The target is an annexin from lettuce, Lactuca sativa, or possibly one domain of it; annexins are a family of calcium-dependent membrane-binding proteins. The site combines the target's C-terminal strand and the loop leading into it with neighbouring helices and loops, offering both hydrophobic side chains and lysines.

The target sequence is: MINLHERHAIVAKNAIFKERGCVNYKALIEIYVGRKSSHFFLIQQAYQSKFRRHLDQDIMSIEPPHSYQKILMAFSASQMAHSADVSVHIGKCDAQRLFQTGEATSRGFKIDEGVVLEILSKRSIPQLKLTFSIYMHIYGHSYTKHFKNKCHGEFEEALRFVVKFLKNSPKYYAKVELY

The starting binder, 68 residues long, is: MIRLTLEMSPELSDREVDEEIARSIRLAQGVAREVGAPIAARRRGRILDFVAVERAFERLVVVLDANN

The two are predicted to dock like this:
């Protein structure tokens, strides 16, 4: 019987080393993003044990280079918070920082990919969901709609998928209004 | 005061919506007792509104997300 972590390791191997087609970066995002550090570590161990390969190294070695690699490595390197607590103050500050990054892109300035990845890879999922809800409240549109109209680069497209993945809310969609 | 509006997923049946709304209200009642602050709840069909002060809201978001 193959355990769950071994199944995810097999999915990762097949996502990287496809006999046909392109690297399945979206499958890799599902493995890397939003998991407890202990569960992700077990997937990495299963990958090494089963394939005698290092998962992060295999991703870094993919050719041609892709912005997804940068995103995956940011999540691998971060100690993503798993505290259940949330902060409205942090949510407001992070929403403002995310807006400023989008505004810079729309005016032709360099996007600060490091700031975006720091926020996304280090905040807990509940904190990020609150941040995205506050963003919508303050600015009148979702963070991901920002990329629809402003920038079409490889990083921004990958970022859009990651943000949608982080916002997944299968039973309801939440909206926050501050008074 | 902070308003939290839950719009139930269109993928849920009417029965599942009723069950989820009832469950969410029970969770909010528990949070209100825990933090010692009221949480007002109002259902509007497939939409559920909560209104609360910041400390109750922060705890409510955590509890609801853990169960979503």
């Amino acid at each position: 019987m193959i355990n769950l972590h071994e199944r995810h390791a097999i999915v990762a191997k097949n996502a990287i080393f496809k006999e046909r087609g392109c690297v399945n970066y979206k499958a890799l995002i599902e493995i890397y993003v939003g998991r407890k550090s202990s569960h992700f570590f077990l997937i990495q161990q299963a990958y090494q044990s089963k394939f005698r390969r290092h998962l992060d190294q295999d991703i870094m070695s993919i050719e041609p280079p892709h912005s997804y690699q940068k995103i995956l490595m940011a999540f691998s390197a971060s100690q993503m918070a798993h505290s259940a607590d949330v902060s409205v103050h942090i949510g407001k500050c992070d929403a403002q920082r995310l807006f400023q990054t989008g505004e810079a892109t729309s005016r032709g300035f360099k996007i600060d990919e490091g700031v975006v990845l720091e926020i996304l890879s280090k905040r807990s999922i509940p904190q990020l969901k609150l941040t995205f809800s506050i963003y919508m409240h303050i600015y009148g549109h979702s963070y991901t709609k920002h990329f629809k109209n402003k920038c079409h680069g490889e990083f921004e497209e990958a970022l859009r998928f990651v943000v949608k993945f982080l916002k997944n809310s299968p039973k309801y969609y939440a909206k926050v209004e501050l008074y | 005061m902070i308003r939290l509006t839950l719009e139930m997923s269109p993928e849920l049946s009417d029965r599942e919506v009723d069950e989820e709304i009832a469950r969410s209200i029970r969770l909010a009642q528990g949070v209100a007792r825990e933090v010692g602050a009221p949480i007002a709840a109002r259902r509007r069909g497939r939409i559920l509104d909560f209104v609360a002060v910041e400390r109750a809201f922060e705890r409510l978001v955590v509890v609801l997300d853990a169960n979503n």

All the structures here are computed, and every verdict on binding is a prediction drawn from them rather than a measurement. Each design mutates the parent sequence, meaning the best binder so far, and is compared with it.

The first design is p.Leu6Pro/p.Glu7Lys, in the binder's first strand. The starting binder cannot be placed reliably on the target, so neither old residue has known partners. The predicted consequence is weakened binding. The variant has no dependable placement either, which leaves no contacts to explain the difference, although proline lacks a backbone NH and generally suits strands poorly.

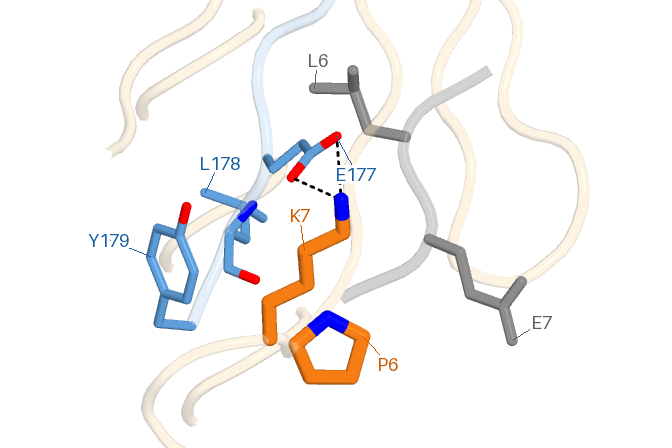
The p.Leu6Pro/p.Glu7Lys mutations with target Glu177, Leu178 and Tyr179; in these close-ups old side chains are gray, new ones orange and target residues blue. Here and below, any dashes link polar atoms that lie close in one sampled model; the text follows the consensus of the predictions, so the two can differ.

Next, p.Glu20Asp shortens an acidic side chain in the binder's first helix, again with no known partner. This likely favors complex formation, and by a wide margin. The binder now settles into a defined position, with Asp20 lying against target Lys171 and forming a salt bridge to it. Glutamate carries the same charge, so the advantage plausibly comes from where the shorter side chain holds its carboxylate. This becomes the parent sequence.

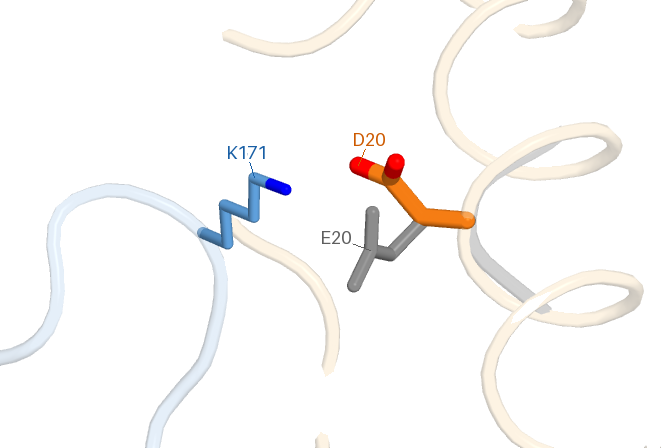
The p.Glu20Asp mutation with target Lys171.

In p.Met8Phe/p.Asp20Glu/p.Asp65Ala, Met8 only grazes target Lys171 and Tyr172, Asp20 pairs with that lysine, and Asp65, in the second helix, rests on target Pro126 and forms a salt bridge with target Lys129. After these mutations, the binder is expected to show a large loss in affinity. It no longer docks convincingly. Undoing the previous mutation and removing the charge facing Lys129 are both reasonable suspects, but their effects cannot be separated from that of Phe8.

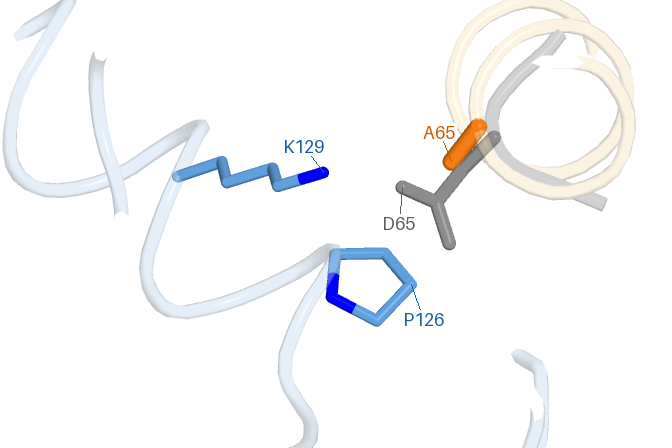
The p.Asp65Ala mutation with target Pro126 and Lys129.

The p.Ser9Asn mutation falls in the loop after the first strand, where the serine sits against target Lys171 and shares a main-chain hydrogen bond with it. Of the two, the parent sequence is predicted to be much the better binder. The variant's position becomes uncertain. The contacts do not say why, since asparagine could in principle make the same backbone bond.

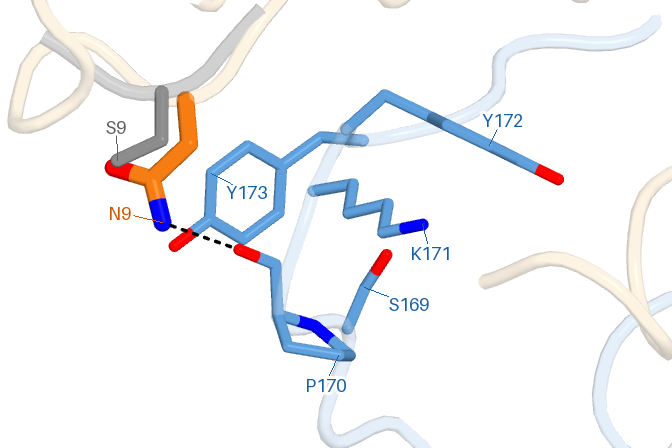
The p.Ser9Asn mutation beside the target stretch from Ser169 to Tyr173.

With p.Ala40Glu/p.Ala66Gln, alanines in the second strand and second helix are replaced, neither in consistent contact with the target. The modelled consequence is greatly strengthened binding. Glu40 stays clear of the interface, while residue 66 gains a hydrogen bond from its backbone to target Lys36. That may help secure the end of the helix, but the bond does not use the glutamine side chain, and Glu40 could act through the fold or the overall charge. Both mutations pass into the parent sequence.

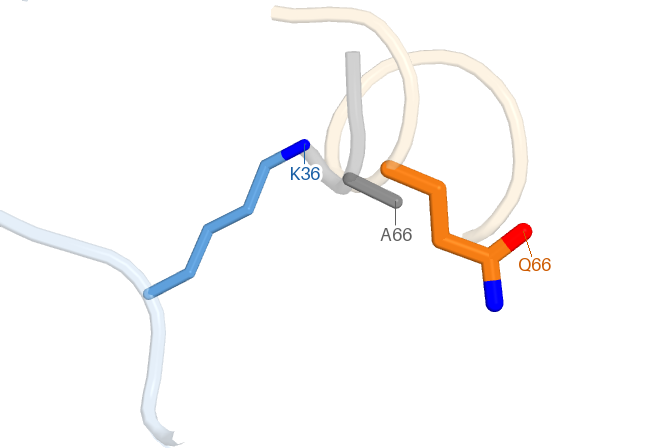
The p.Ala66Gln mutation with target Lys36.

The design p.Thr5Tyr/p.Leu12Tyr/p.Gln66Arg alters Thr5, paired through its backbone with target Lys175; Leu12, which leans on target Lys171; and Gln66, next to target Lys36. It likely disfavors complex formation strongly. No trustworthy binding mode remains. The tyrosines may be too bulky, and arginine brings positive charge toward a lysine, but any of the three could be responsible.

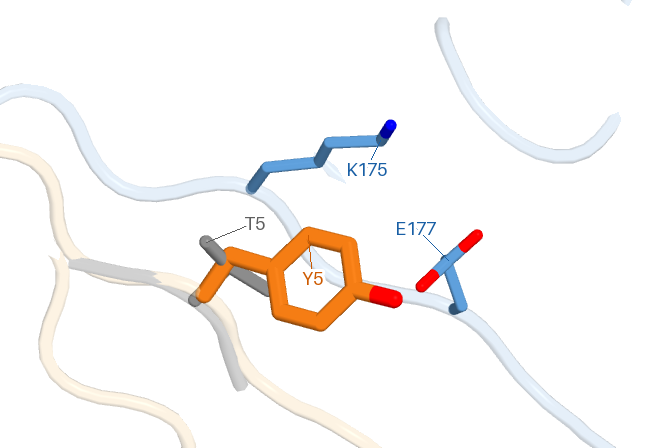
The p.Thr5Tyr mutation with target Lys175 and Glu177.

In p.Met1Val/p.Phe57Ala, Met1 lies against target Tyr179 and pairs with its backbone, while Phe57, in the second helix, covers target Val88, Leu130 and Val176. After these mutations, the modelled affinity falls far below that of the parent sequence. The binder loses its defined position. Alanine would leave that hydrophobic cluster largely uncovered, which is the natural explanation, though shortening Met1 may also matter.

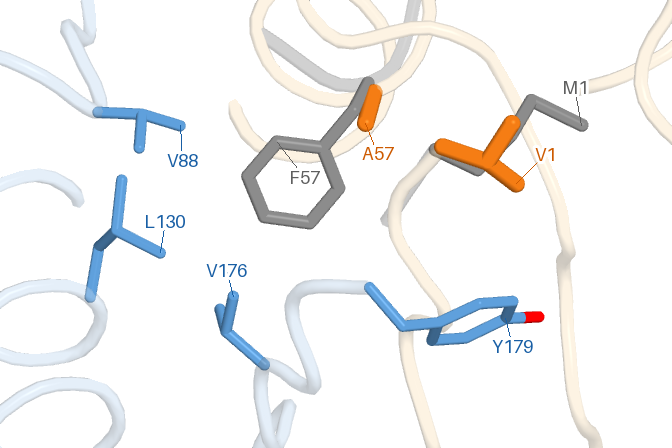
The p.Met1Val/p.Phe57Ala mutations with target Val88, Leu130, Val176 and Tyr179.

The p.Ser9Asn mutation now returns in a background containing Glu40 and Gln66, with the serine still touching and backbone-bonded to target Lys171. Neither the variant nor the parent sequence is predicted to be the clearly better binder. Asn9 keeps both interactions and adds a hydrogen bond to the backbone of target Pro170, with no evident benefit. Its effect therefore depends on context, and perhaps the improved interface absorbs a change that the earlier one could not. Ser9 stays.

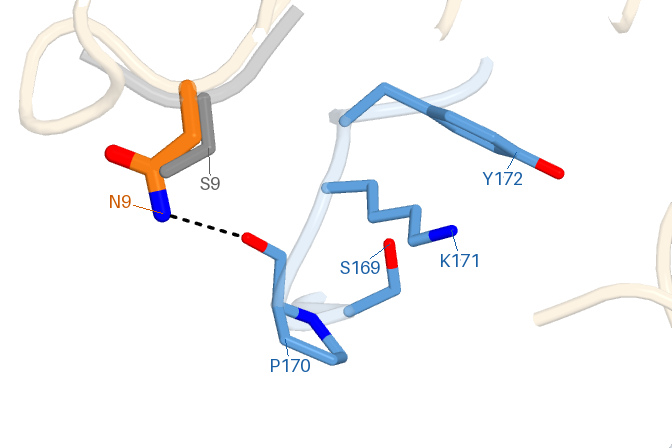
The p.Ser9Asn mutation with target Ser169, Pro170, Lys171 and Tyr172.

The design p.Arg3Lys/p.Ser9Val/p.Phe57Tyr changes that serine, the phenylalanine on the hydrophobic cluster, and Arg3. The arginine meets target Glu177 through backbone pairing and a salt bridge, and also touches and hydrogen-bonds to target Tyr179. The predicted consequence is severely weakened binding. The variant cannot be placed with any assurance. Lysine keeps the charge but lacks arginine's broad hydrogen-bonding head, valine may strain the loop, and tyrosine adds polarity among nonpolar groups; all are candidates.

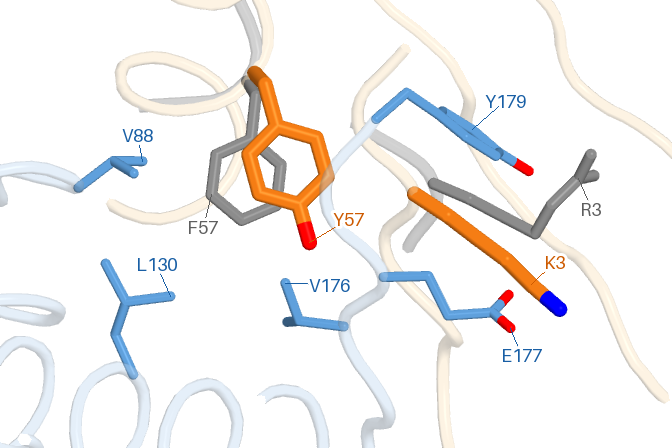
The p.Arg3Lys/p.Phe57Tyr mutations with target Val88, Leu130, Val176, Glu177 and Tyr179.

In p.Ser9Glu/p.Glu58Asp, the serine beside target Lys171 changes together with Glu58, which stretches from the second helix along target Val86, Ser87 and Val88 and hydrogen-bonds to the Val88 backbone. The pair likely disfavors complex formation to a large degree. Docking becomes unreliable. Aspartate may be too short to reach that backbone, though Glu9 could share the blame; an extra acid near the lysine is evidently no guarantee of improvement.

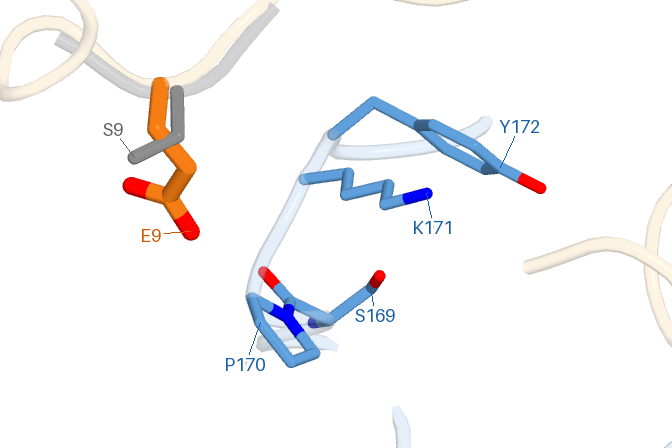
The p.Ser9Glu mutation with target Ser169, Pro170, Lys171 and Tyr172.

Further along the second helix, p.Val61Ile/p.Val62Tyr enlarges Val61, which touches target Val86, and Val62, which spans target Ala84, Asp85 and Val86. After these mutations, the binder is expected to show a loss in affinity. Ile61 still meets Val86, but Tyr62 retains only Ala84. A compact side chain seems to follow this loop better than a ring, although the isoleucine is not tested alone.

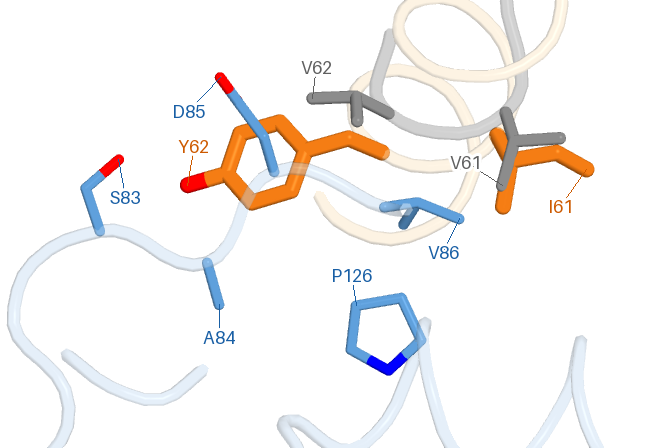
The p.Val61Ile/p.Val62Tyr mutations with target Ser83 to Val86 and Pro126.

In the first helix, p.Arg23Glu/p.Ser24Thr replaces an arginine whose charge sits close to target Lys171 and a serine with no regular partner. Of the two sequences, neither comes out ahead in predicted binding. The like-charge pairing disappears and the backbone of binder Asn67 picks up a hydrogen bond to Lys171, but neither new side chain engages the target. The repulsion was probably a small cost, and the parent sequence is kept.

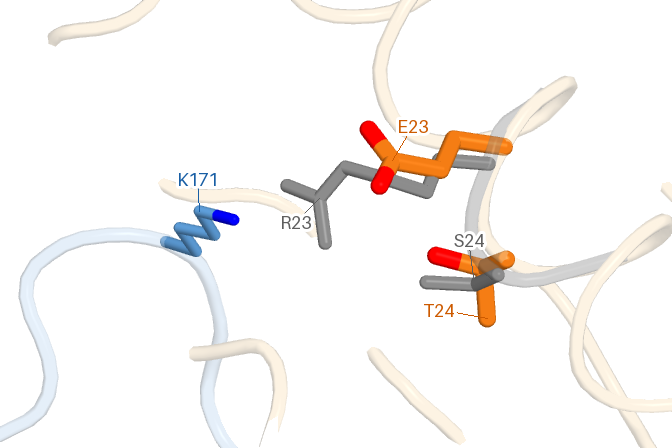
The p.Arg23Glu/p.Ser24Thr mutations with target Lys171.

The design p.Ile2Ala/p.Met8Tyr/p.Asn68Asp involves Ile2, which contacts target Val88 and Leu178; Met8, now resting on target Tyr172; and the terminal Asn68, which brushes target Lys36 and Lys171. The computed consequence is strengthened binding. Ala2 only skims target Glu177 and Leu178, Tyr8 keeps the contact with Tyr172, and Asp68 forms a salt bridge with Lys171. Binder Thr5 also closes onto target Lys175, while Ser9 eases away from Lys171 but keeps its backbone bond. The salt bridge and the aromatic pairing are plausible contributors, though neither is isolated. All three mutations join the parent sequence.

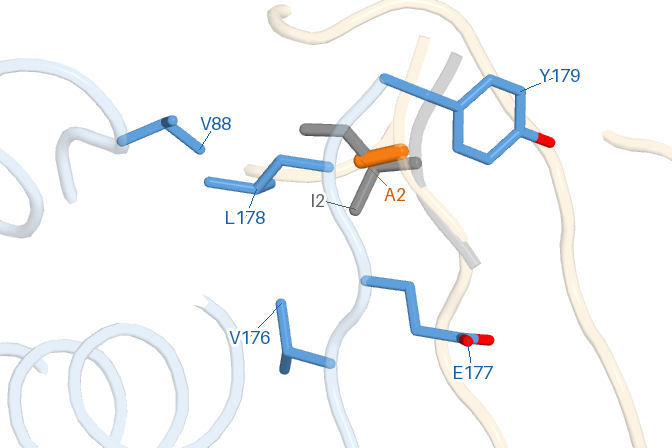
The p.Ile2Ala mutation with target Val88 and Val176 to Tyr179.

On its own, p.Phe57Tyr adds just a hydroxyl to the ring that covers target Val88, Leu130 and Val176. This likely disfavors complex formation heavily. Tyr57 reaches the same residues, but binder Val62 loses touch with target Ala84. The hydroxyl is probably awkward to accommodate among nonpolar side chains and may nudge the helix. Together with the earlier alanine and tyrosine designs, this suggests a need for a large, wholly hydrophobic group.

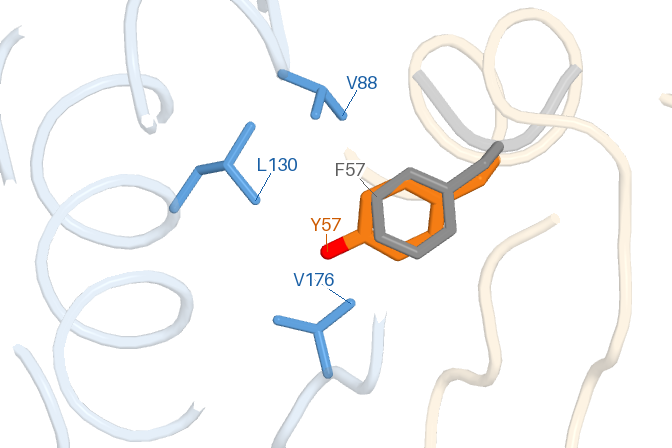
The p.Phe57Tyr mutation with target Val88, Leu130 and Val176.

With p.Arg23Ala/p.Glu58Arg, the positive charge near target Lys171 is removed, and the glutamate lying along target Val86 to Val88 has its charge reversed. After these mutations, predicted affinity drops steeply. The binder shifts, and neither new residue holds a steady contact. Binder Thr5, Glu7 and Glu54 lose their packing against target Lys175, Tyr173 and Val88, respectively. Since Arg23 was replaced earlier without apparent cost, Arg58 is the likelier cause, perhaps because it cannot accept a hydrogen bond from the backbone as a carboxylate can.

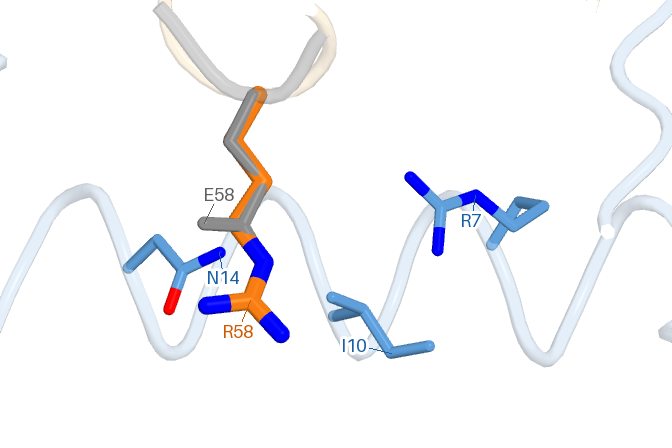
The p.Glu58Arg mutation with target Arg7, Ile10 and Asn14.

The design p.Tyr8Trp/p.Glu58Phe puts a larger ring against target Tyr172 and an aromatic in place of the glutamate bonded to target Val88. Of the two, the parent sequence is the better binder in the models by a long way. The variant finds no convincing position. Phenylalanine cannot supply the glutamate's hydrogen bond, which fits the other results at 58, though tryptophan may also crowd its neighbours.

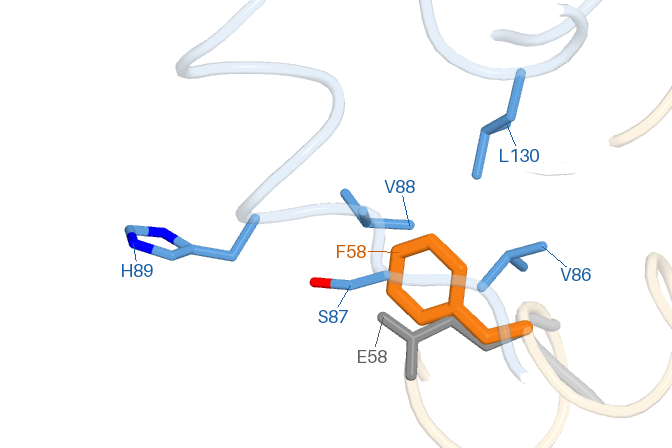
The p.Glu58Phe mutation with target Val86 to His89 and Leu130.

Back in the first strand, p.Leu6Phe replaces a leucine lying across target Tyr172 and Ala174. The predicted consequence is preserved binding. Phe6 touches the same residues, so there appears to be room for a ring but little to gain from it. The parent sequence keeps its leucine.

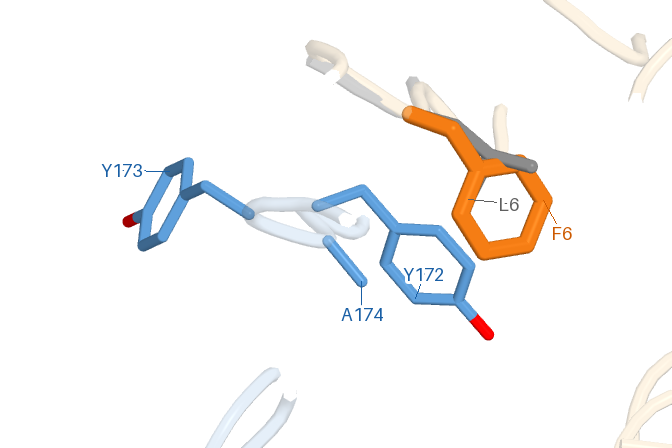
The p.Leu6Phe mutation with target Tyr172, Tyr173 and Ala174.

In p.Leu4Phe/p.Leu6Phe/p.Glu58Ser, that same leucine changes along with Leu4, which lightly touches target Ala174 to Val176, and the glutamate at target Val88. The combination likely disfavors complex formation sharply. A reliable binding mode is lost. Phe6 is tolerated alone, so suspicion falls on crowding by Phe4, perhaps worsened by the second ring, or on Ser58 being too short to stand in for glutamate.

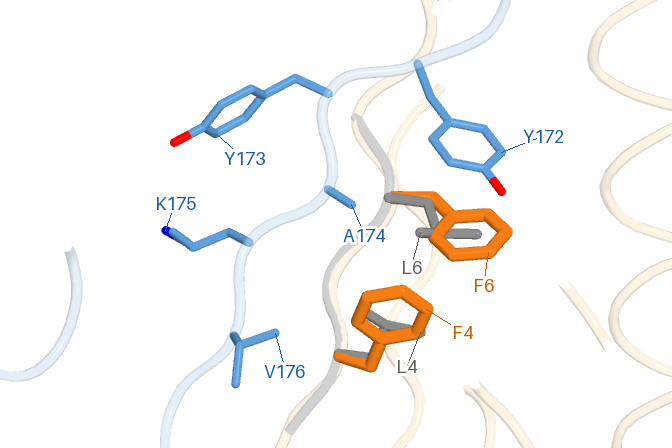
The p.Leu4Phe/p.Leu6Phe mutations with target Tyr172 to Val176.

The best design overall carries p.Ile2Ala/p.Met8Tyr/p.Glu20Asp/p.Ala40Glu/p.Ala66Gln/p.Asn68Asp. It has a confidently modelled interface and is predicted to bind far better than the starting binder.

Its sequence is: MARLTLEYSPELSDREVDEDIARSIRLAQGVAREVGAPIEARRRGRILDFVAVERAFERLVVVLDQND

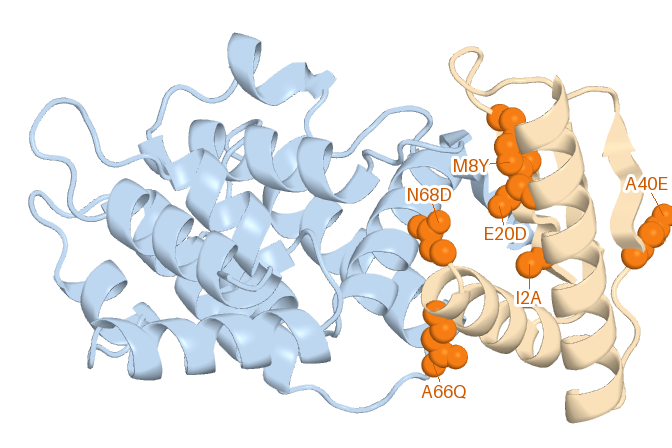
The whole final complex, with the target pale blue, the binder pale orange and the side chains that differ from the start as orange spheres.

For this target, the predictions favor a binder that pairs a strand with the C-terminal segment. Binder Met1, Arg3, Thr5, Glu7 and Ser9 make backbone hydrogen bonds with target Tyr179, Glu177, Lys175, Tyr173 and Lys171, respectively, and Arg3 adds a salt bridge to Glu177. Leucine or phenylalanine serves at binder position 6, and the best design has tyrosine at 8, both against target Tyr172.

Alongside that strand, the models favor a helix presenting phenylalanine at 57 to target Val88, Leu130 and Val176, glutamate at 58 to the Val88 backbone, and compact valines at 61 and 62 to the target loop from Ala84 to Val86. Acids suit the target's lysines when suitably placed: Asp20 and Asp68 pair with Lys171, and Asp65 with Lys129, while the backbone of binder Gln66 meets Lys36.

The clearest things to avoid, on these predictions, are a hydroxyl on the ring at 57 and the longer glutamate at 20, each compared in isolation. Every design that replaces Glu58 also fares much worse, though always with other mutations present. Shrinking Phe57 or adding bulk at binder positions 4, 5, 12 and 62 looks risky with the same caveat, whereas 23 and 24 appear to leave room for change.